Designing a minibinder for a Capnocytophaga DUF4286 domain

This site on a DUF4286 domain-containing protein from Capnocytophaga poses a mixed chemical problem. An exposed strand offers backbone groups for hydrogen bonding, while nonpolar side chains nearby lie close to several glutamates. A binder has to cover oily surface without burying polar groups that are left with no partner.

The target sequence is MYVYNLTAVVEQSVLADWQEWFAAVYEPTLAAQEGLKVRVYKVLGAEEAQFAIHHEMSSTSDLQEFVKGQLQALVNQASKRFGEKVLFFGTTLHLNKEF

The starting 89-residue minibinder is QEYLSFIFGAGDRSLHIDLPDISDDPEEAEEEFDEMEEELDEFEEEASSSKNPFVRRMFSKGNPGKDAIDAARESVRAYRRRFFAELAQ

Predicted structure:
């Protein structure tokens, strides 16, 4: 099991607009994709709204194709719309242990 | 086959680093790793000196942008060490 974690830090001035875009564009775009499971976590205690978005797939090659394609396109769209008011940090995770 | 990928986005500033495509030629591989580390340093410098105080704060100590850059830099350096250790056999 592999996860691409995308952290989004959203300036308060655009939070409502970002949430609306996320629900209207990000969610339906990815909900239709087979073999992809997305979980959105809100980081508690952060001053700015901070979300950890986990994109789970069973193979690294599928995840790489997803990250370079659809995910990058969504990040680019958000960057054009929100500029520096939404920051993105992405990294790959591999499920090491579970018990 | 680790897939290590880092994305950083701050408006017009963006960086994407993928590690699985490193050349088997040692001189080319060294240059590729040097470029990745330089790109991380340059992105951090630009973010830390942004005219936007939100961006500057997020890339300062104890904030998620700084933590993400530091983690990516360490991951690249660790991968680089393993890559050349395995290449030397």
């Amino acid at each position: 099991m592999y996860v691409y974690n995308l952290t989004a830090v959203v300036e308060q001035s655009v939070l409502a607009d970002w949430q609306e875009w996320f629900a209207a564009v990000y969610e339906p775009t990815l909900a239709a994709q087979e073999g992809l499971k997305v979980r959105v976590y809100k980081v508690l205690g952060a001053e700015e709204a901070q979300f950890a978005i986990h994109h789970e797939m069973s193979s690294t090659s599928d995840l790489q194709e997803f990250v370079k394609g659809q995910l990058q396109a969504l990040v680019n769209q958000a960057s054009k719309r929100f500029g520096e008011k939404v920051l993105f940090f992405g990294t790959t995770l591999h499920l090491n242990k579970e018990f | 086959q680790e897939y290590l990928s880092f994305i950083f986005g701050a408006g017009d500033r963006s960086l994407h680093i993928d590690l699985p495509d490193i050349s088997d030629d040692p001189e080319e591989a060294e240059e590729e790793f040097d470029e990745m580390e330089e790109e991380l340093d340059e992105f951090e410098e630009e973010a830390s000196s942004s005219k936007n105080p939100f961006v500057r704060r997020m890339f300062s100590k104890g904030n998620p942008g700084k933590d993400a850059i530091d983690a990516a830099r360490e991951s690249v350096r660790a991968y680089r060490r393993r890559f050349f250790a395995e290449l030397a056999q």

All structures and binding changes here are computed from modelled interfaces, and none is measured. Each variant is built on the template, the best design so far, and compared with it. Residues belong to the binder unless identified as the target's.

1. Does F8W with N52P make the binder–target association less stable? Yes, it is predicted to be less stable. F8, in the binder's first strand, rests against target F89, whereas the larger tryptophan only grazes target F88 and F89. In a loop, proline gives up the faint contact N52 has with target E11. The backbone of I7 also loses its hydrogen bond to target Y4, so the strand may sit less well, despite a new salt bridge from K51 to target E84.

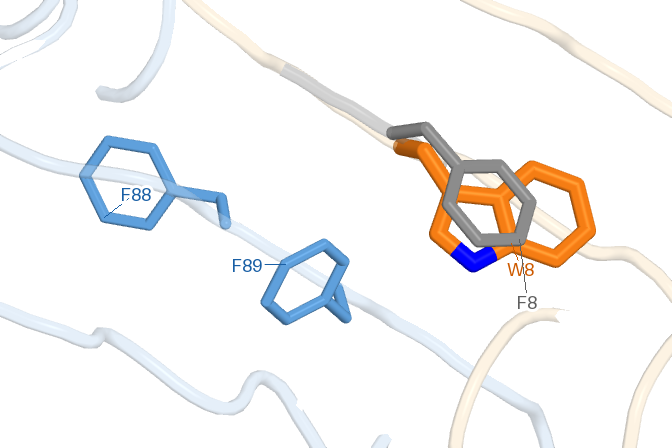
F8W beside target F88 and F89, with the old side chain in gray, the new one in orange and target residues in blue. Here and below, any dashes link polar atoms that lie close in one sampled model; the description keeps to bonds found in a majority of the models.

2. True or false: Y3L, S5Y and F54N together would boost affinity. False; predicted affinity falls sharply. Y3, just before the first strand, lies across target helix residues T60, L63, Q64 and V67, and leucine keeps only Q64 of these. Tyrosine at 5 reaches target V67 and Q72 but loses the backbone hydrogen bonds to target Y4 and T92. In the second helix, F54 covers target V9, E11, E48, K85 and L87, while asparagine offers just a hydrogen bond to E11. The new polar contacts seem poor compensation for two aromatic rings.

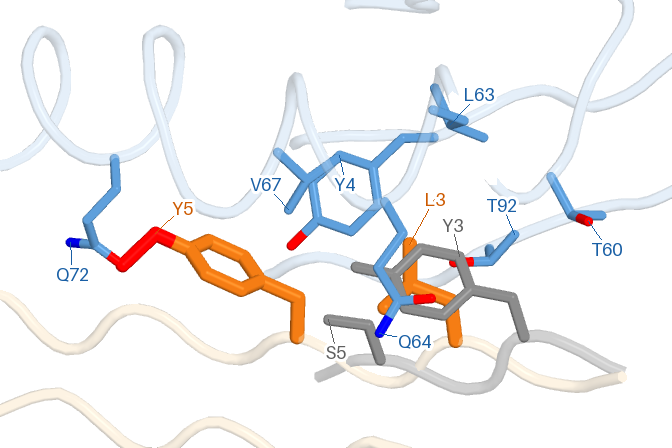
Y3L and S5Y with target Y4, T60, L63, Q64, V67, Q72 and T92.

3. Does the F6V, V55A, R57E variant improve binding? No, the model predicts a large regression. F6, in the first strand, lies against target T91, which valine hardly reaches. In the second helix, alanine preserves the contact of V55 with target E84. R57 forms salt bridges with target E47 and E48, and glutamate replaces them with a negative charge close to E47. Repulsion and lost packing are both plausible causes.

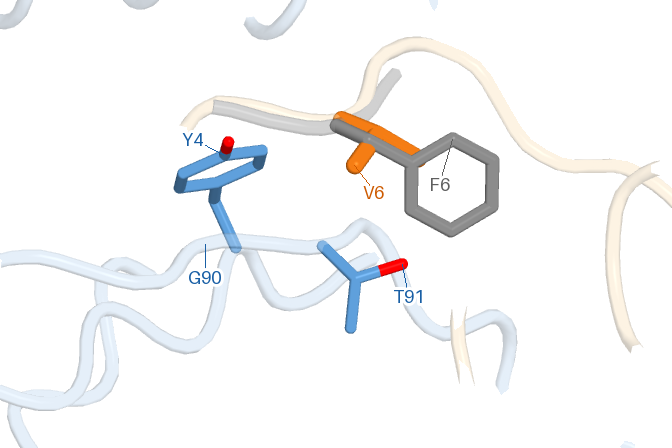
F6V with target Y4, G90 and T91.

4. Do F6I and A10S destabilize the association? Yes, the computed loss of stability is large. Isoleucine only brushes target G90 and T91, although serine, further along the strand, makes fuller contact with target E84 and L87 than alanine does. Backbone hydrogen bonds from Y3 to target T92 and from I7 to target Y4 disappear. Branched close to the backbone, isoleucine may be a poor substitute for a flat ring, but the serine could share the blame.

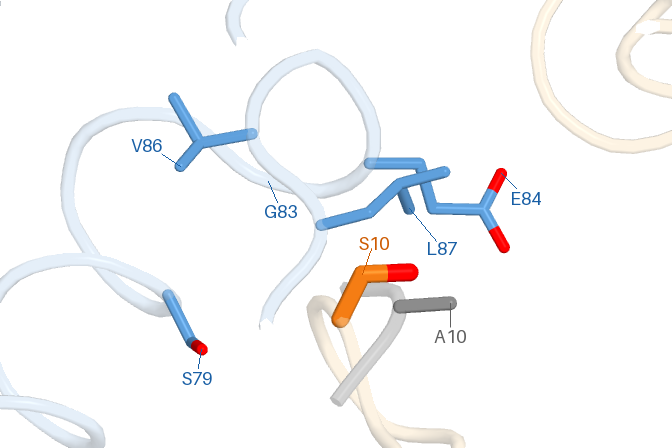
A10S with target S79, G83, E84, V86 and L87.

5. True or false: F6T with F8M would raise affinity. False; modelled affinity goes down. The small, polar threonine loses the contact with target T91, while methionine still rests on target F89. Y3 loses its hold on target L63 and T92, as in the previous two variants. All three replace F6, which suggests that this ring helps position the start of the chain.

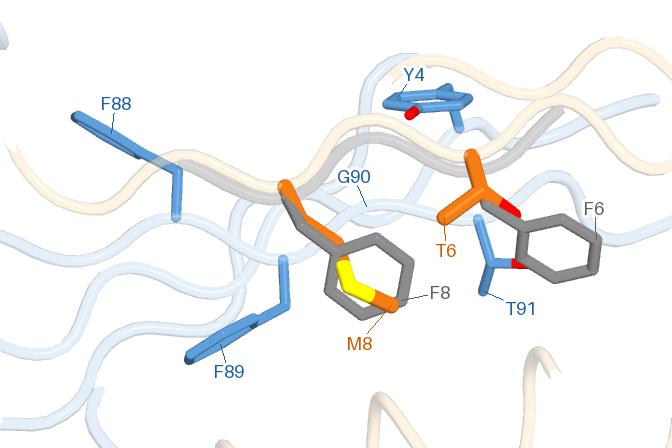
F6T and F8M with target Y4 and F88 through T91.

6. Is the G11E, F54L, R57T variant an improvement? No, predicted binding is much worse. Glutamate at loop position 11 adds a negative charge near target E84, with only slight contact. Leucine at 54 retains the nonpolar target residues V9 and L87 but loses E11, E48 and K85. Threonine at 57 makes no steady contact, so both salt bridges go. Each substitution could make the binder a poorer match for this acidic region.

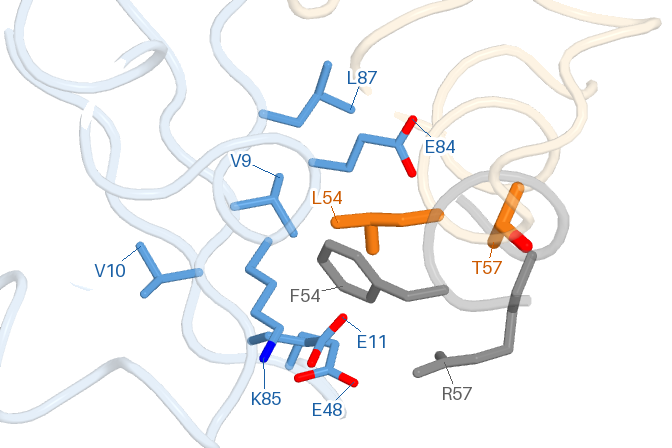
F54L and R57T with target V9, E11, E48, E84, K85 and L87.

7. Do S5A and M58I make the association less stable? No, it becomes more stable in the model. Alanine no longer presses on target Y4, yet keeps the backbone hydrogen bonds to target Y4 and T92, so the serine hydroxyl appears dispensable. In the second helix, isoleucine covers target V9 and L87 just as methionine does, and F54 gains contact with target E84. A less flexible side chain may suit this nonpolar patch, though the contacts do not show which substitution helps. This variant becomes the template.

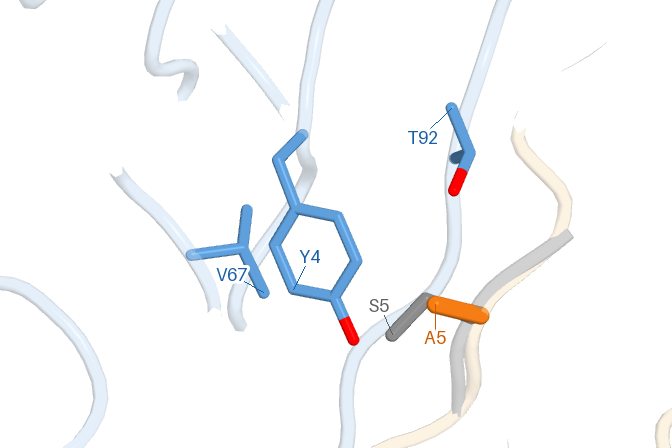
S5A with target Y4, V67 and T92.

8. True or false: Y3V with F54I would strengthen binding. False; expected affinity drops steeply. Valine touches target T60, Q64 and T92 but loses the nonpolar L63 and V67. Isoleucine at 54 keeps only target E11 and E48, leaving V9, L87, E84 and K85. The first strand also appears to shift, gaining contacts on the target helix while A5 loses its hydrogen bond to target T92. These branched side chains probably cannot span the surfaces that the rings cover.

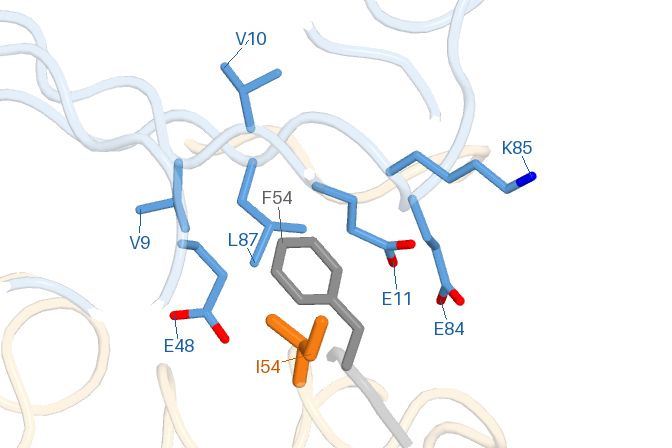
F54I with target V9, E11, E48, E84, K85 and L87.

9. Does the F8M, F54Q variant bind better? No, it is a large predicted regression. Methionine again maintains contact with target F89, but glutamine merely skims the patch around target V9 and L87 where F54 sits firmly. A5 also loses its backbone hydrogen bond to target Y4. The contacts point to position 54, where a flexible amide offers little nonpolar surface, although F8M is not tested alone.

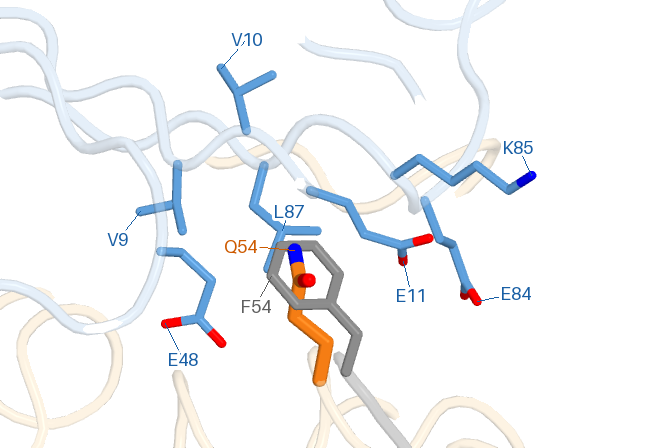
F54Q with target V9, E11, E48, E84, K85 and L87.

10. Do I7T, G9A and P20G destabilize the association? No, computed stability increases. Threonine keeps the strand's backbone pairing with target G90, adds packing there, and gives target Y4 a side-chain hydrogen bond that isoleucine cannot make. Alanine keeps the backbone pairing with target F88 and adds a methyl group against it. Loop position 20 has no steady contact either way. A5 loses its backbone bond to target Y4 but gains bonds to T91 and T92, while H16 leaves the target helix. A snugger strand is a reasonable explanation, and all three substitutions enter the template together.

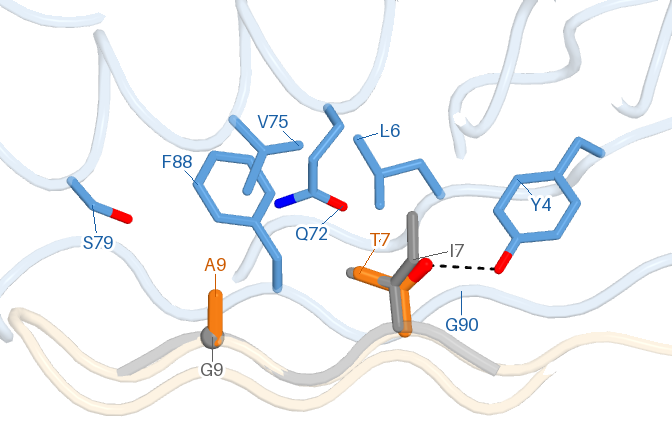
I7T and G9A with target Y4, L6, Q72, V75, S79, F88 and G90.

11. True or false: L4Q, F8L and K61P would boost affinity. False; predicted affinity stays about level. Loop position 4 hardly touches the target before or after, and loop position 61 has no steady contact. Leucine at 8 only grazes target F88 and F89, and A5 loses its backbone bond to target T91. Firm contact between position 8 and target F89 therefore appears optional in this template.

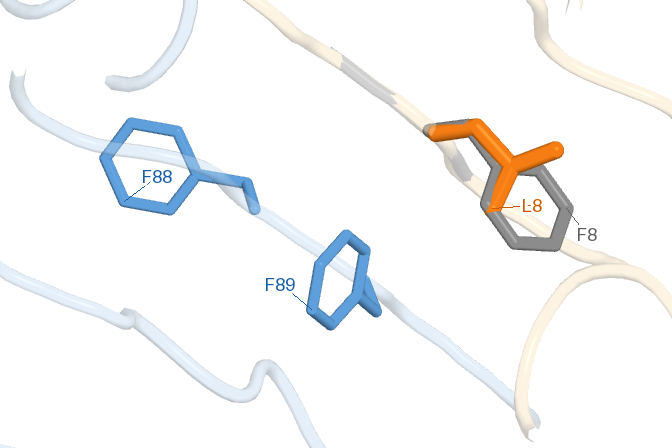
F8L with target F88 and F89.

12. Does the R13K, N52S, F83Y variant represent an improvement? No; modelled binding is neither better nor worse. Lysine in the second strand forms a salt bridge with target E84 that arginine does not. Serine at 52 remains at the fringe of target E84, and position 83, in the third helix, stays out of contact. The new bridge brings no net gain, perhaps because water competes for both charges.

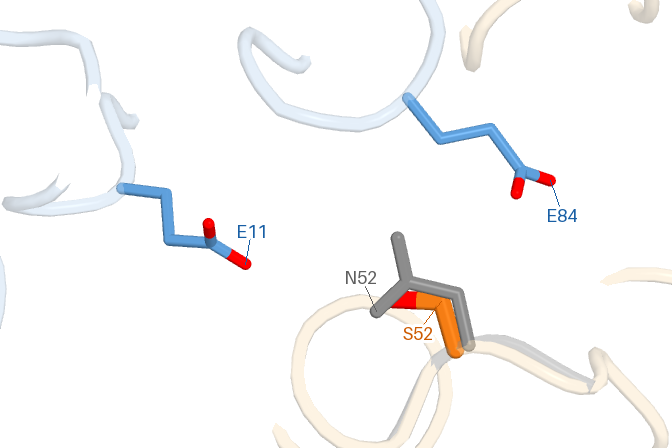
N52S with target E11 and E84.

13. Do E39A and E45R make the association less stable? No, predicted stability is about the same. Both positions lie in the first helix and have no steady target contact before or after. The binder becomes less negative, but apparently too far from the target's glutamates to matter.

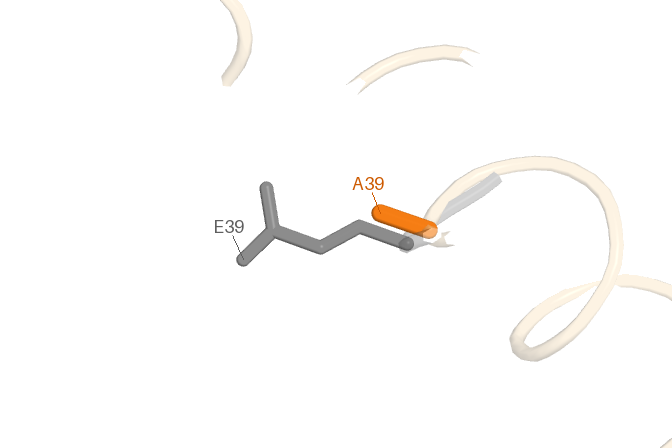
E39A, with no target residue close enough to be drawn.

14. True or false: F8L, R13K and S48T would increase affinity. False; computed affinity holds roughly steady. Leucine again loosens the contact with target F89 without an evident cost. This time K13 only brushes target E84, so its salt bridge is not dependable. Position 48, in the first helix, makes no steady contact as serine or threonine.

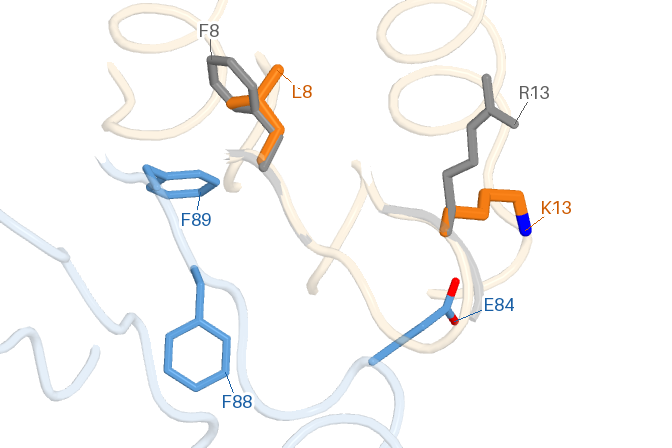
F8L and R13K with target E84, F88 and F89.

15. Is the E32Q, R82A variant a better binder? No; predicted binding is essentially unchanged. The substitutions remove a negative charge from the first helix and a positive one from the third, at positions with no steady target contact. P64 picks up a contact with target Q50, to no apparent benefit.

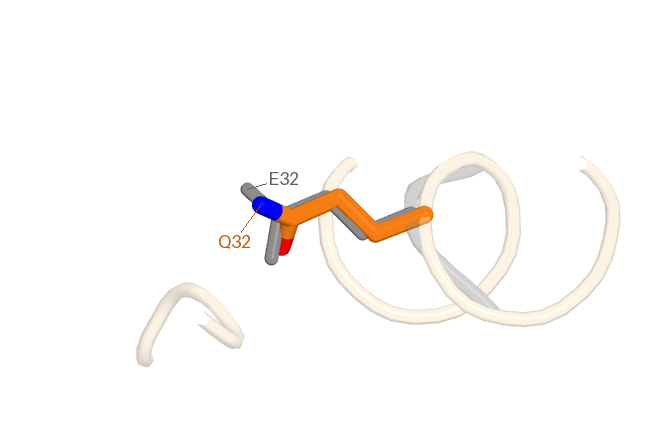
E32Q, with no target residue near enough to be shown.

16. Do L4N and S50N destabilize the association? Yes, modelled stability declines. Asparagine at 4 only grazes target T92, where leucine grazes both T91 and T92. At loop position 50, asparagine turns a faint contact with target E84 into a hydrogen bond. A5 loses its backbone bond to target T91, but that also happens in variant 11 without a penalty. The contacts leave this decline unexplained.

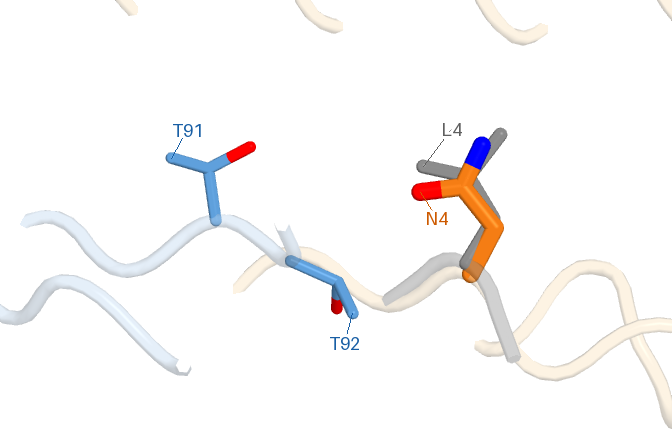
L4N with target T91 and T92.

17. True or false: F6I, F59L and A68S would boost affinity. False; affinity is expected to fall. Isoleucine again makes scant contact with target T91, and Y3 loses target V67. F59 in the second helix and A68 in the third both rest on target F89. Leucine largely withdraws from that ring, while serine stays against it but brings a hydroxyl to a nonpolar surface. Poorer coverage of target F89 may add to the cost at position 6.

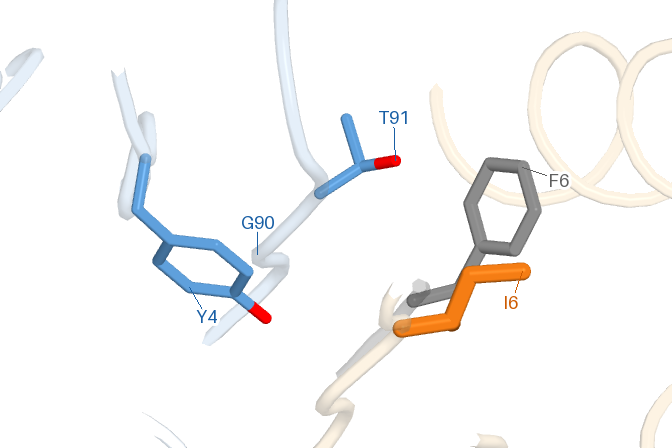
F6I with target Y4, G90 and T91.

18. Does the F6L, P64K, G65S variant improve binding? No, the computed regression is large. Leucine does preserve contact with target T91. In the third helix, however, P64 rests on target F89 and G65 grazes it, and neither replacement keeps steady contact. A5 also loses hydrogen bonds to target T91 and T92, and Y3 loses target V67. A long, charged lysine probably fits poorly where the compact proline sits, though F6L may contribute too.

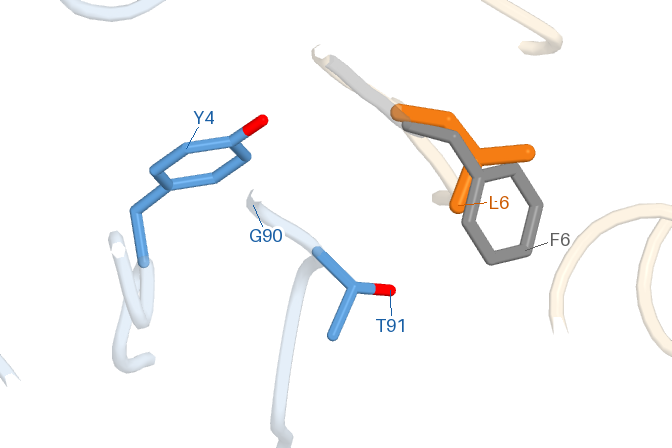
F6L with target Y4, G90 and T91.

19. Do F6L, A10Q and F59L make the association less stable? Yes, much less stable, according to the prediction. Leucine at 6 still meets target T91, yet Y3 loses target T60, L63 and V67. Glutamine at 10, like alanine, hardly touches target E84 and L87, and leucine at 59 again makes little contact with target F89. Touching target T91 may be only part of what F6 does, since its replacement is again accompanied by lost Y3 contacts.

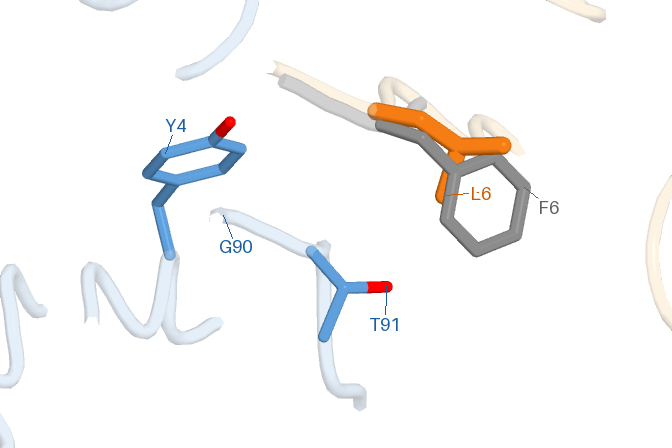
F6L in this variant, beside target Y4, G90 and T91.

The best design overall is variant 10, which carries S5A, I7T, G9A, P20G and M58I. It is predicted to bind better than the starting design, and its interface is modelled with confidence.

Its sequence is QEYLAFTFAAGDRSLHIDLGDISDDPEEAEEEFDEMEEELDEFEEEASSSKNPFVRRIFSKGNPGKDAIDAARESVRAYRRRFFAELAQ

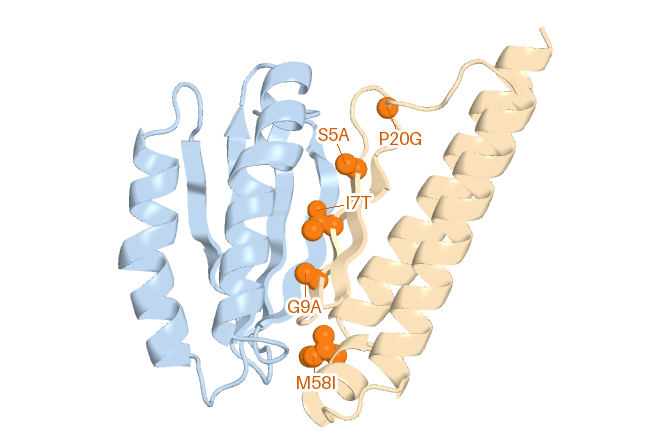
The whole final complex, with the target in pale blue, the binder in pale orange and side chains that differ from the start as orange spheres.

For this target, the predictions favor a binder strand that pairs through positions 5, 7 and 9 with target T92, G90 and F88. Small side chains suit these places: alanine at 5 and 9, and threonine at 7, whose hydroxyl can bond to target Y4. Around the strand, they favor broad aromatic rings, with Y3 against the target helix, F6 on target T91 and F54 across the patch around target V9 and L87. Nonpolar I58, F59, P64 and A68 gather around target F89, while R57 supplies a positive charge for target E48. Position 8 accepts leucine as well as phenylalanine.

The predictions argue against smaller or polar replacements for the rings at 3, 6, 54 and 59, against lysine at 64, and against giving up the positive charge at 57. Because substitutions always come in groups, these preferences are inferences, best supported by the repeated losses at 6 and 54. Extra polar contacts with target E84 and charge changes away from the interface bring no predicted gain.